# Notebook: a nanobody against a DUF6894 domain

Target, a DUF6894 domain-containing protein from *Rhizobium radiobacter*: MPRYFFHVRDAEGLSVDTEGAMLSDDERACIEAVQAAREMLAEKILKNEVVDGAEFEVVRGDGVLVAKIPLKSVVRFE

Starting binder, a nanobody: QVQLVETGGGLVQPGGSLRLSCTASGFTGNAAMPTWYRQAPGKQRELVAVILTYNDETNYTDSVRGRFTISRDNTKNMVYLQMNSLKPEDTAVYYCNVGGDDSWGQGTQVTVSS

Folding the sequences together gives this model.
């Protein structure tokens, strides 16, 4: 199973995921990243913190950028 | 089966410099995240420096920022840590890694003492 790293970038800089997670494929990694983004967004909302610009960067163990997932993109408003 | 060998440690006076080297073998392709860690006696291993391979961005723990420089040789699986303006609190065993925590080398001891 490949290892995937879930870094967080925001206006203050980059928070590096040094451990990563072993996941079956890129699709699973993106699903996990969306879930992590939702959890982080919920925490920021509870703390009345600004979300602007924050995103997850999903990187596979061979160094390939798989996805960038902005926290704003994981919620829907209608 | 990644194998890691760290070299370049030693005893140095405060304000001095050392350059650490890391040879990584046993994998194919590029490492996602060449990294240096350190572990002082009685403490947990901590991140020192990292390279993100996809864009070559570097990041450092606050206590070494501006003093240490991580680099790599793109033609070989070599990772370096240039350590300047060394302080007693930098005393530790230094370890390299290529991402994750699946395997570790023996490390190289850095001792900063007057």
């Amino acid at each position: 199973m490949p290892r995937y790293f879930f870094h967080v970038r925001d206006a203050e800089g980059l928070s590096v995921d040094t451990e990563g997670a072993m996941l079956s494929d890129d699709e699973r990694a993106c699903i996990e990243a969306v879930q992590a983004a939702r959890e982080m967004l919920a925490e920021k909302i509870l703390k009345n913190e600004v979300v602007d610009g924050a995103e997850f960067e999903v990187v596979r163990g061979d160094g390939v950028l798989v996805a960038k997932i902005p926290l704003k993109s994981v919620v829907r408003f209608e | 089966q990644v194998q890691l060998v760290e070299t370049g440690g030693g005893l140095v006076q405060p304000g001095g410099s050392l350059r650490l080297s890391c040879t990584a073998s046993g994998f194919t392709g590029n490492a996602a995240m060449p990294t240096w860690y350190r572990q002082a006696p009685g403490k947990q291993r901590e991140l020192v420096a990292v390279i993100l391979t996809y864009n070559d961005e570097t990041n450092y723990t606050d206590s070494v920022r501006g003093r240490f420089t991580i680099s790599r040789d793109n033609t070989k699986n070599m990772v370096y840590l240039q350590m300047n303006s060394l302080k007693p609190e930098d005393t530790a065993v230094y370890y390299c890694n290529v991402g994750g925590d699946d395997s570790w080398g023996q490390g190289t001891q850095v001792t900063v003492s007057s």

## The site and the starting contacts

Structures and outcomes here are computed, not measured: each reported effect rests on how a structure prediction model scores the interface. Binder residues are numbered sequentially along the chain shown.

The target site combines strand residues (Phe5, His7, Arg9, Leu14, Glu57, Val59, Arg60) with loop residues (Arg3, Val16 to Glu19, Gly61 to Gly63, Leu65). It offers greasy patches, charges of both signs and exposed backbone.

In the starting nanobody, CDR1 supplies Ala32 and Met33, which lie against the target's Phe5. CDR2 supplies Val50, Leu52, Tyr54, Glu57 and Asn59, spread across the strands. CDR3 supplies Gly100, which meets the target's Thr18.

Each variant is built on the parent, the best design so far. A variant predicted to bind better becomes the new parent; otherwise the parent stands.

## CDR3 against the Thr18 loop

The first variant has serine in place of Thr53 and phenylalanine in place of Gly100. In the parent, Thr53 only grazes the target's Gly63, while Gly100 shares a backbone-to-backbone hydrogen bond with the target's Thr18. Scored against the parent, the variant is predicted to bind worse. The model cannot place it reliably, so its contacts are unknown; a bulky ring where there was no side chain may crowd this loop.

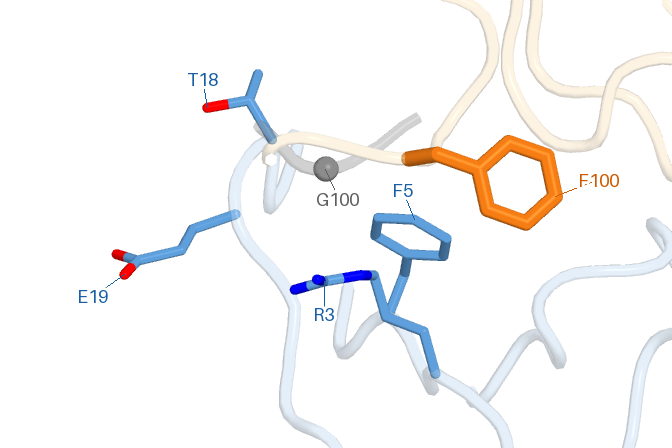
Close-up of phenylalanine in place of Gly100, laid onto the parent's pose, with the old side chain gray, the new one orange and target residues Arg3, Phe5, Thr18 and Glu19 blue. The close-ups each come from a single predicted structure, whose polar contacts are dashed; the text follows the consensus of the predictions, so the two can differ.

The next variant has methionine in place of Val50, aspartate in place of Gly100 and tryptophan in place of Asp102. Val50 rests on the target's Val16, Gly100 bonds to Thr18 as before, and Asp102 has no steady contact. Predicted affinity following these changes turns out lower. No dependable pose comes back. Aspartate brings a negative charge close to the target's Glu19, which may count against it, but the three changes cannot be separated.

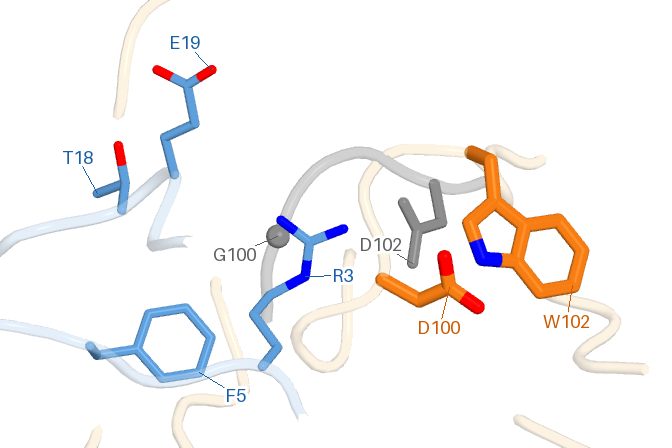
Close-up of aspartate in place of Gly100 and tryptophan in place of Asp102, laid onto the parent's pose, with target residues Arg3, Phe5, Thr18 and Glu19.

## CDR1 and Tyr54

This variant has tyrosine in place of Met33, isoleucine in place of Leu52 and valine in place of Tyr54. Met33 covers the target's Phe5, Val16 and Thr18; Leu52 sits on His7 and Leu14; Tyr54 hydrogen-bonds to the target's Arg9 and Glu57 and leans on Val59 and Leu65. Compared with the parent, the changes produce much looser predicted binding. The new contacts cannot be read with confidence. Valine cannot make Tyr54's hydrogen bonds, a likely part of the loss.

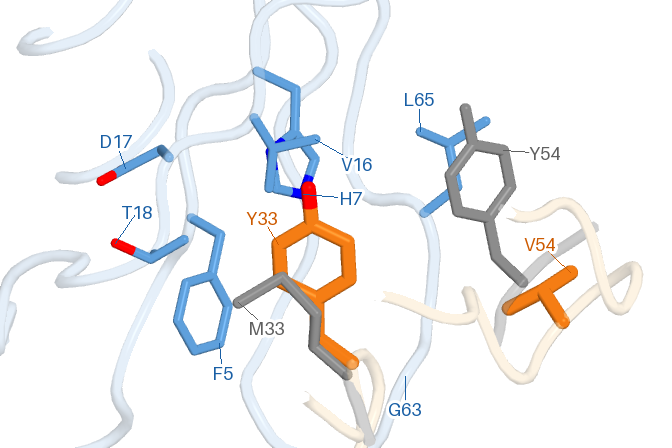
Close-up of tyrosine in place of Met33 and valine in place of Tyr54, laid onto the parent's pose, with target residues Phe5, His7, Val16, Asp17, Thr18, Gly63 and Leu65.

Next come methionine in place of Ala32 and lysine in place of Gly100. Ala32 lies against the target's Phe5 and Gly61 and shares a backbone-to-backbone hydrogen bond with Gly61; Gly100 still pairs with Thr18. The result is a worse binder, by prediction. Its pose is uncertain. Both new side chains are much larger than the old ones, so crowding is a plausible cause.

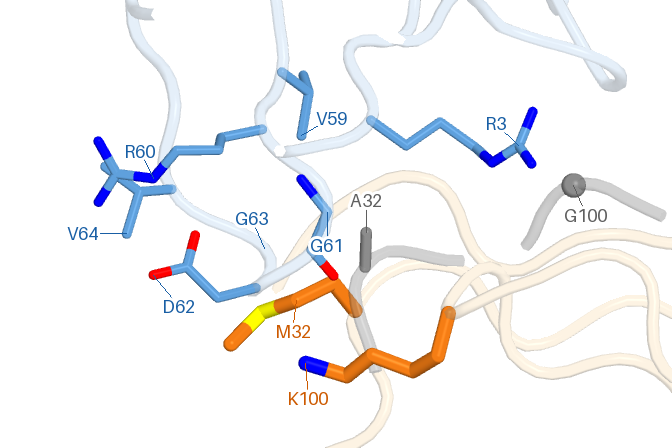
Close-up of methionine in place of Ala32 and lysine in place of Gly100, laid onto the parent's pose, with target residues Arg3, Val59, Arg60, Gly61, Asp62, Gly63 and Val64.

Another variant has valine in place of Ala32 and leucine in place of Tyr54. The parent's Ala32 holds its place by Phe5 and Gly61, and Tyr54 its bonds to the target's Arg9 and Glu57. Scored against the parent, this variant is judged worse in predicted binding. Where the new side chains settle is unclear. Leucine is greasy enough for Val59 and Leu65 but cannot hydrogen-bond through its side chain, which may explain part of the drop.

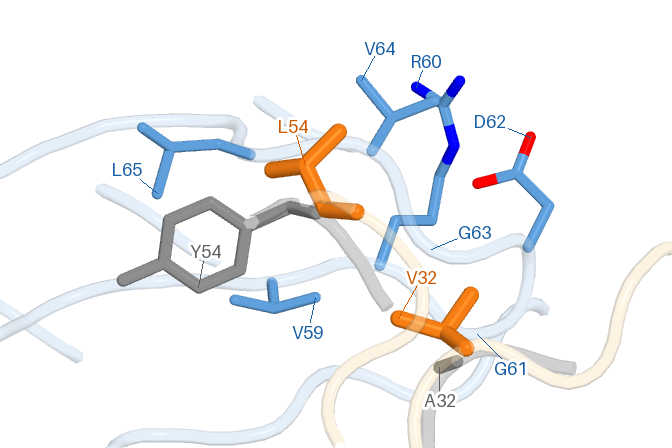
Close-up of valine in place of Ala32 and leucine in place of Tyr54, laid onto the parent's pose, with target residues Val59, Arg60, Gly61, Asp62, Gly63, Val64 and Leu65.

## Position 57 and position 33

Here serine replaces Ala31, isoleucine replaces Glu57 and glutamine replaces Asp102. Ala31 makes only slight contact with the target's Gly61, the binder's Glu57 forms a salt bridge with the target's Arg9, and Asp102 touches nothing steadily. Predicted affinity turns out much lower. The variant has no reliable pose. Isoleucine cannot form the salt bridge, but whether that loss decides the outcome is not shown.

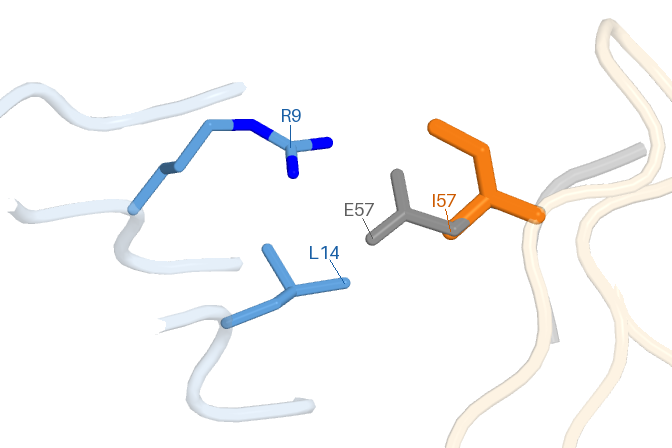
Close-up of isoleucine in place of the binder's Glu57, laid onto the parent's pose, with target residues Arg9 and Leu14.

The following variant has glutamine in place of Met33 and asparagine in place of Gly99. Met33 covers Phe5, Val16 and Thr18, and Gly99 is only marginally in touch with Phe5. Compared with the parent, the pair produces tighter predicted binding, and this variant becomes the new parent. Gln33 stays on Phe5 and adds hydrogen bonds to His7 and to the backbone of Asp17, while Asn99 lies loosely near Arg3 and Phe5. Gly100 loses its bond with Thr18. Glutamine's polarity probably suits this mixed surface, though Asn99 may share the credit.

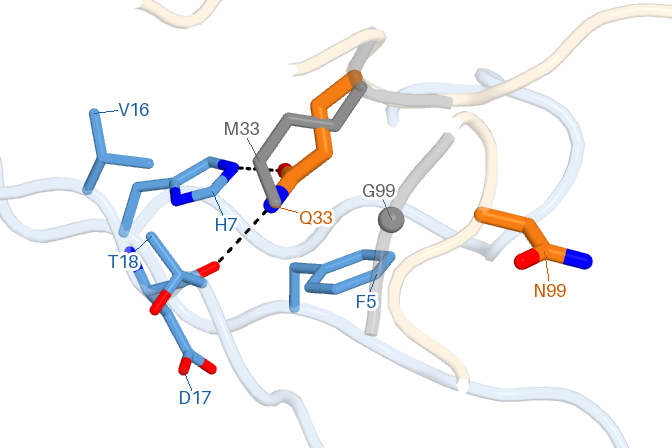
Close-up of glutamine in place of Met33 and asparagine in place of Gly99, with target residues Phe5, His7, Val16, Asp17 and Thr18.

## Tyr54 and the third loop

On the new parent, isoleucine replaces Tyr54, tyrosine replaces Asn99 and leucine replaces Gly100. Tyr54 keeps its bonds to Arg9 and the target's Glu57; Asn99 and Gly100 make only light contacts around Arg3 and Phe5, with Gly100 also near Thr18 and Glu19. The prediction is a far worse binder. Its contacts cannot be trusted. Isoleucine, too, lacks the polar group that tyrosine offers, a possible contributor.

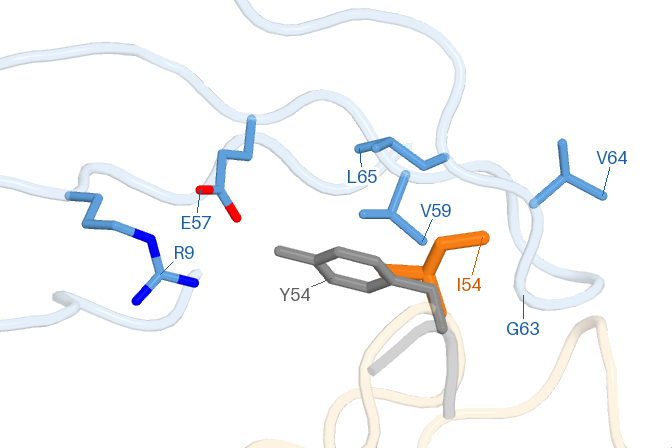
Close-up of isoleucine in place of Tyr54, laid onto the parent's pose, with target residues Arg9, Glu57, Val59, Gly63, Val64 and Leu65.

Next, lysine replaces Tyr54 and tyrosine replaces Asp101. Tyr54 plays the same role as before, and Asp101 is just within reach of the target's Arg3. Scored against the parent, the variant is judged far worse in predicted binding. No firm pose emerges. Lysine places a positive charge near the target's Arg9, and like charges repel, so the swap probably hurts there.

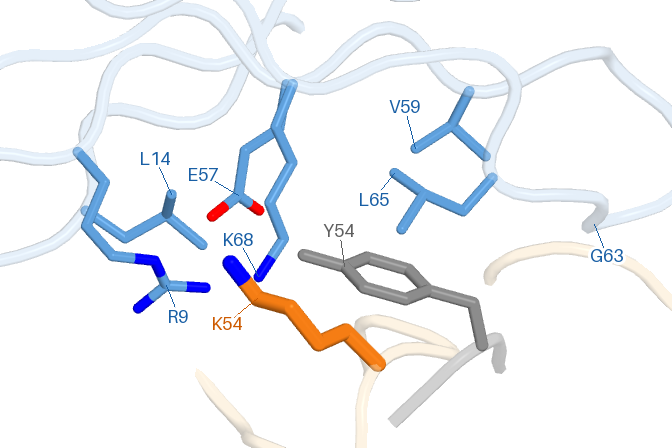
Close-up of lysine in place of Tyr54, laid onto the parent's pose, with target residues Arg9, Leu14, Glu57, Val59, Gly63, Leu65 and Lys68.

Then serine replaces Leu52, glutamine replaces Asn55 and tryptophan replaces Gly100. Leu52 rests on His7 and Leu14, Asn55 is at the edge of Arg9, and Gly100 lies lightly against the Thr18 loop. Predicted affinity turns out much lower. The model settles on no clear arrangement. Serine is too small and polar to replace leucine's greasy contact, and tryptophan's bulk may add strain.

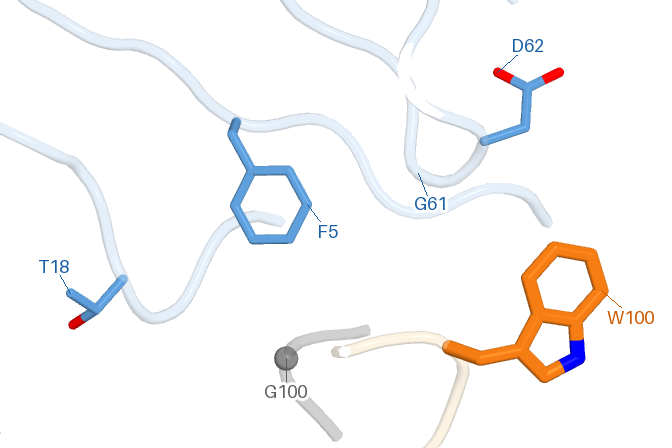
Close-up of tryptophan in place of Gly100, laid onto the parent's pose, with target residues Phe5, Thr18, Gly61 and Asp62.

## CDR1 and CDR2 across the strands

This variant has histidine in place of Gln33 and tryptophan in place of the binder's Glu57. Gln33 touches Phe5 and hydrogen-bonds to His7 and to the backbone of Asp17; Glu57 pairs with the target's Arg9. Compared with the parent, the changes produce much looser predicted binding. The variant's own contacts are unresolved, and nothing here separates the two changes.

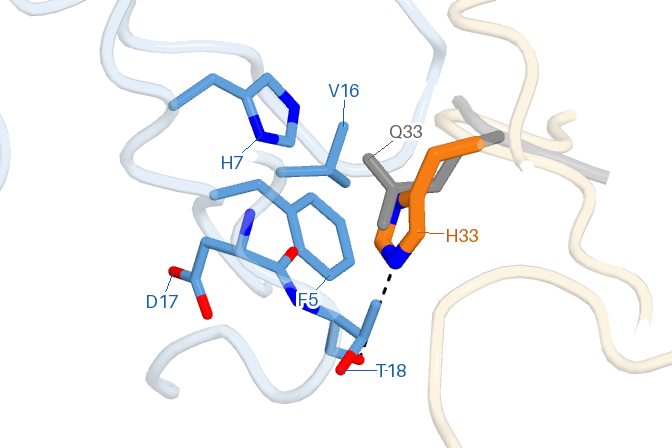
Close-up of histidine in place of Gln33, with target residues Phe5, His7, Val16, Asp17 and Thr18.

Phenylalanine in place of Tyr54 comes with asparagine in place of Asp101. Tyr54 bonds to Arg9 and the target's Glu57 and leans on Val59 and Leu65, while Asp101 is marginal to Arg3. By prediction, this is a far worse binder. Its pose is not dependable. Phenylalanine keeps the ring but loses the hydroxyl, which suggests that the hydroxyl matters, although the change at 101 clouds the reading.

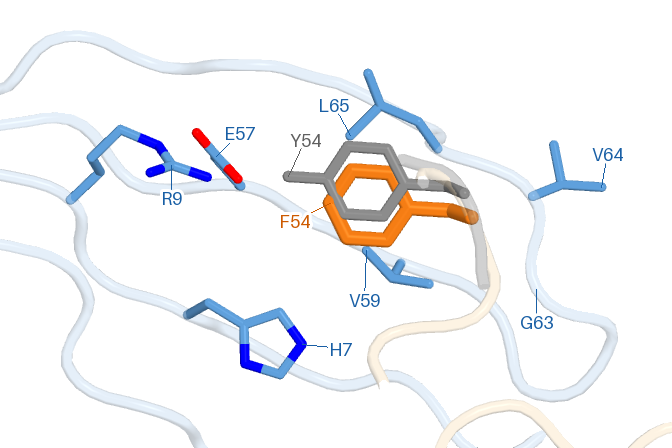
Close-up of phenylalanine in place of Tyr54, with target residues His7, Arg9, Glu57, Val59, Gly63, Val64 and Leu65.

Aspartate now replaces Leu52, isoleucine replaces Asn59 and serine replaces Asn99. Leu52 sits on His7 and Leu14; Asn59 lies on Val16 and hydrogen-bonds to the backbone of Leu14; Asn99 is loosely placed by Arg3 and Phe5. Scored against the parent, the variant is judged far worse in predicted binding. No pose can be relied on. A charged aspartate is a poor match for the greasy Leu14, a likely cost.

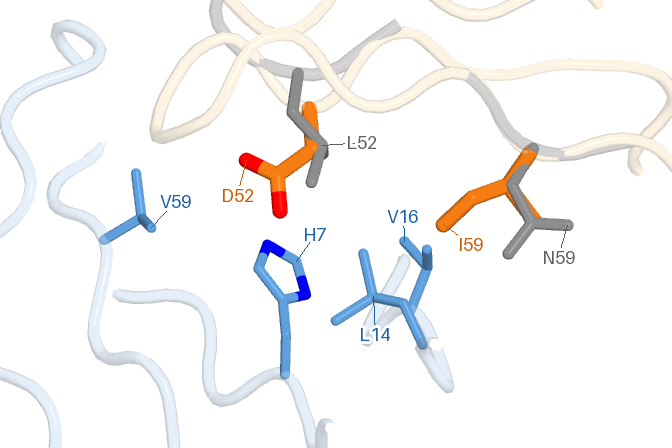
Close-up of isoleucine in place of Asn59 and aspartate in place of Leu52, laid onto the parent's pose, with target residues His7, Leu14, Val16 and Val59.

Lysine in place of Ala31, tyrosine in place of Gln33 and glutamine in place of Leu52 come together next. Ala31 skims Gly61 and Gly63, Gln33 holds His7 and the backbone of Asp17, and Leu52 covers His7 and Leu14. Predicted affinity turns out much lower. The new contacts remain unknown. Glutamine is polar where leucine met a greasy neighbor, which may be one cause among three.

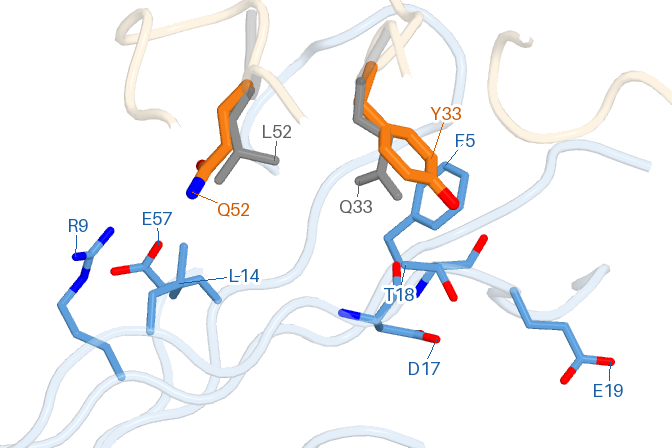
Close-up of tyrosine in place of Gln33 and glutamine in place of Leu52, laid onto the parent's pose, with target residues Phe5, Arg9, Leu14, Asp17, Thr18, Glu19 and Glu57.

Isoleucine in place of Val50 is paired with asparagine in place of Tyr54. Val50 rests on Val16, and Tyr54 keeps its combined polar and greasy role. Compared with the parent, the pair produces much looser predicted binding. The structure is again uncertain. Asparagine is polar but small and has no ring, so it probably cannot cover Val59 and Leu65 as tyrosine does.

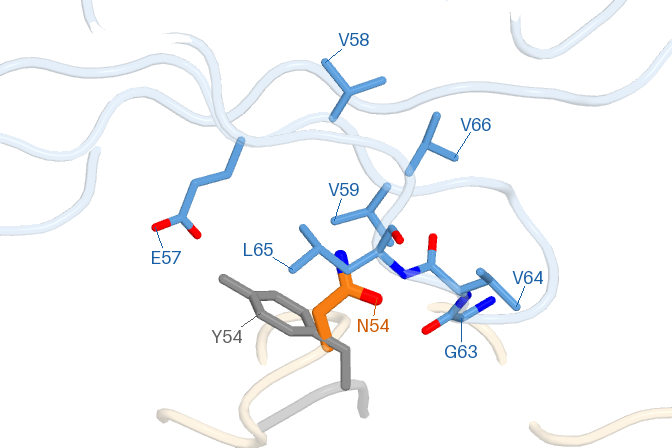
Close-up of asparagine in place of Tyr54, laid onto the parent's pose, with target residues Glu57, Val58, Val59, Gly63, Val64, Leu65 and Val66.

## Positions 57 and 100, then 58 and 59

Histidine in place of the binder's Glu57 comes with asparagine in place of Gly100. Glu57 holds the salt bridge with the target's Arg9, and Gly100 makes light contact with Arg3, Phe5, Thr18 and Glu19. The prediction is a far better binder, and it becomes the new parent. His57 gives up the salt bridge and lies on Leu14. Asn100 settles on Arg3 and Glu19 and hydrogen-bonds to Glu19's backbone. Leu52 shifts from Leu14 to Val16, and Tyr54 gains His7 but loses its bond to Arg9. Asparagine's polar side chain likely suits the exposed backbone, but the two changes share the credit.

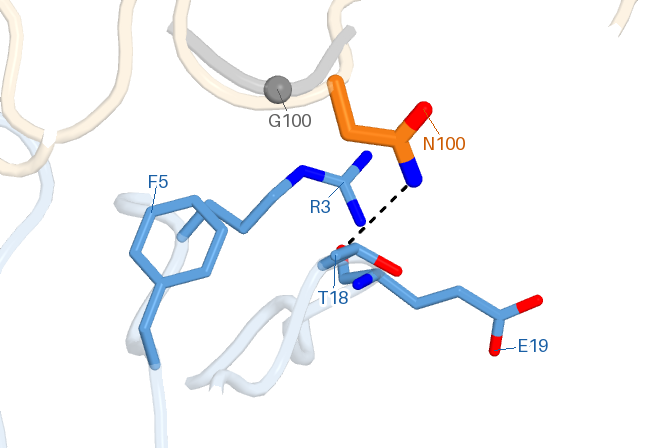
Close-up of asparagine in place of Gly100, with target residues Arg3, Phe5, Thr18 and Glu19.

Glutamate in place of His57 is then combined with lysine in place of Asn59. His57 lies on Leu14, and Asn59 has only a weak contact with Val16. Scored against the parent, the variant is judged far worse in predicted binding. This time the contacts are readable: Glu57 regains the salt bridge with the target's Arg9, and Lys59 reaches Val16 and the backbone of Leu14. Yet Tyr54 leaves His7, and Asn99 loses its contact with Gly61 and its hydrogen bond to that residue's backbone. The local gains evidently do not offset the rest, and neither change can be blamed alone.

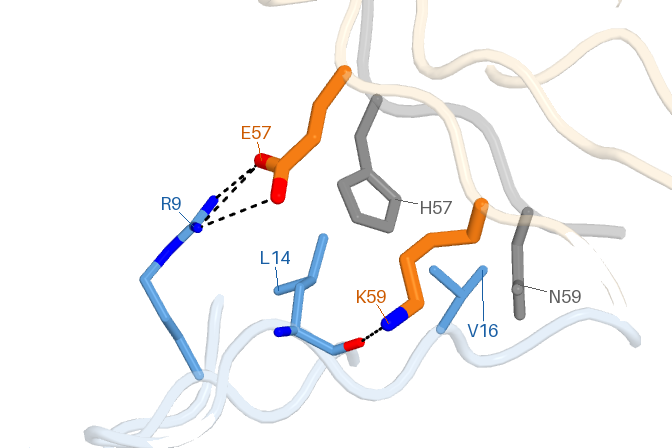
Close-up of glutamate in place of His57 and lysine in place of Asn59, with target residues Arg9, Leu14 and Val16.

Lysine replaces both Thr58 and Asn59 in the next variant. Thr58 has no steady target contact, and Asn59 is weakly placed by Val16. Predicted affinity turns out much lower. With no trustworthy pose, the contacts offer no explanation.

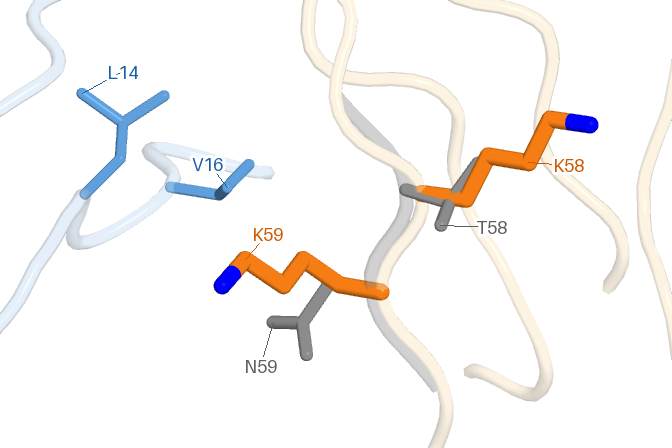
Close-up of lysine in place of Asn59 and lysine in place of Thr58, laid onto the parent's pose, with target residues Leu14 and Val16.

The same two lysines return with tyrosine in place of Pro34. Pro34, like Thr58, has no steady target contact, and Asn59 keeps its weak one. Compared with the parent, the three changes produce much tighter predicted binding, and the variant becomes the new parent. Lys59 now lies on Val16, Val50 gains Thr18, and Gln33 trades its bonds to His7 and Asp17 for one to Thr18's backbone. Since the lysines alone fare far worse, Tyr34 makes the difference in their company. It touches no target residue steadily, so the contacts do not say how; an indirect effect within the nanobody is possible.

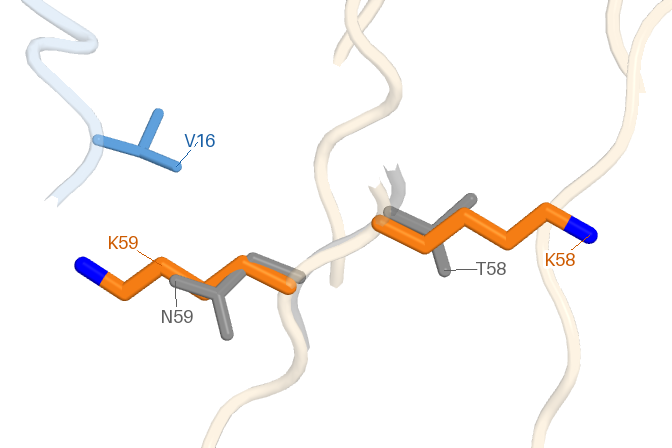
Close-up of lysine in place of Asn59 and lysine in place of Thr58, with target residue Val16.

## The best design

This last parent is the overall best, predicted to bind far better than the starting nanobody: QVQLVETGGGLVQPGGSLRLSCTASGFTGNAAQYTWYRQAPGKQRELVAVILTYNDHKKYTDSVRGRFTISRDNTKNMVYLQMNSLKPEDTAVYYCNVNNDDSWGQGTQVTVSS

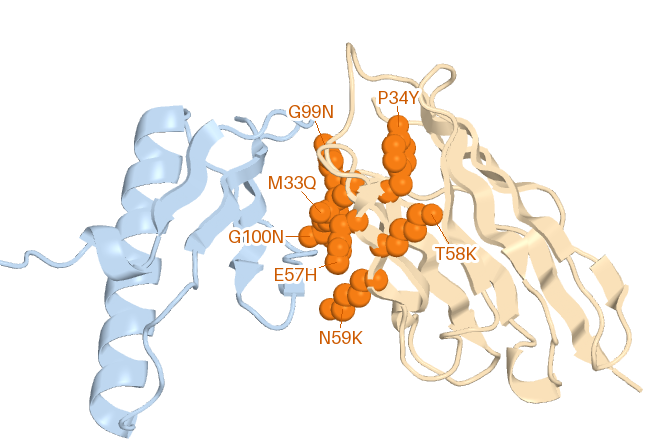
The whole final complex, with the target pale blue, the binder pale orange and the side chains that differ from the start shown as orange spheres.

## What this target wants from a binder

The predictions favor tyrosine at 54, where a ring meets Val59 and Leu65 and a polar group reaches the target's Glu57. Valine, leucine, isoleucine, lysine, phenylalanine and asparagine all fare worse there, though always alongside other changes. They also favor leucine at 52, against His7 and Val16 in the final design; isoleucine, serine, aspartate and glutamine all come in losing combinations.

At 33, glutamine looks best, combining contact with Phe5 and a hydrogen bond to the loop backbone; tyrosine and histidine appear only in weaker variants. Small residues are the safer choice at 32 and 50: alanine beside Phe5 and Gly61, valine near Thr18. Larger replacements at both lose, again in company.

In CDR3, asparagine is favored at 99 and 100, where its side chain can hydrogen-bond to the backbones of Gly61 and Glu19. At 100, large greasy residues, aspartate and lysine are best avoided. At 57, histidine on Leu14 belongs to the best design, and a salt bridge to the target's Arg9 is no guarantee of a gain. Lysines at 58 and 59 are favored only with Tyr34, a reminder that a residue away from the interface can decide whether changes at it pay off.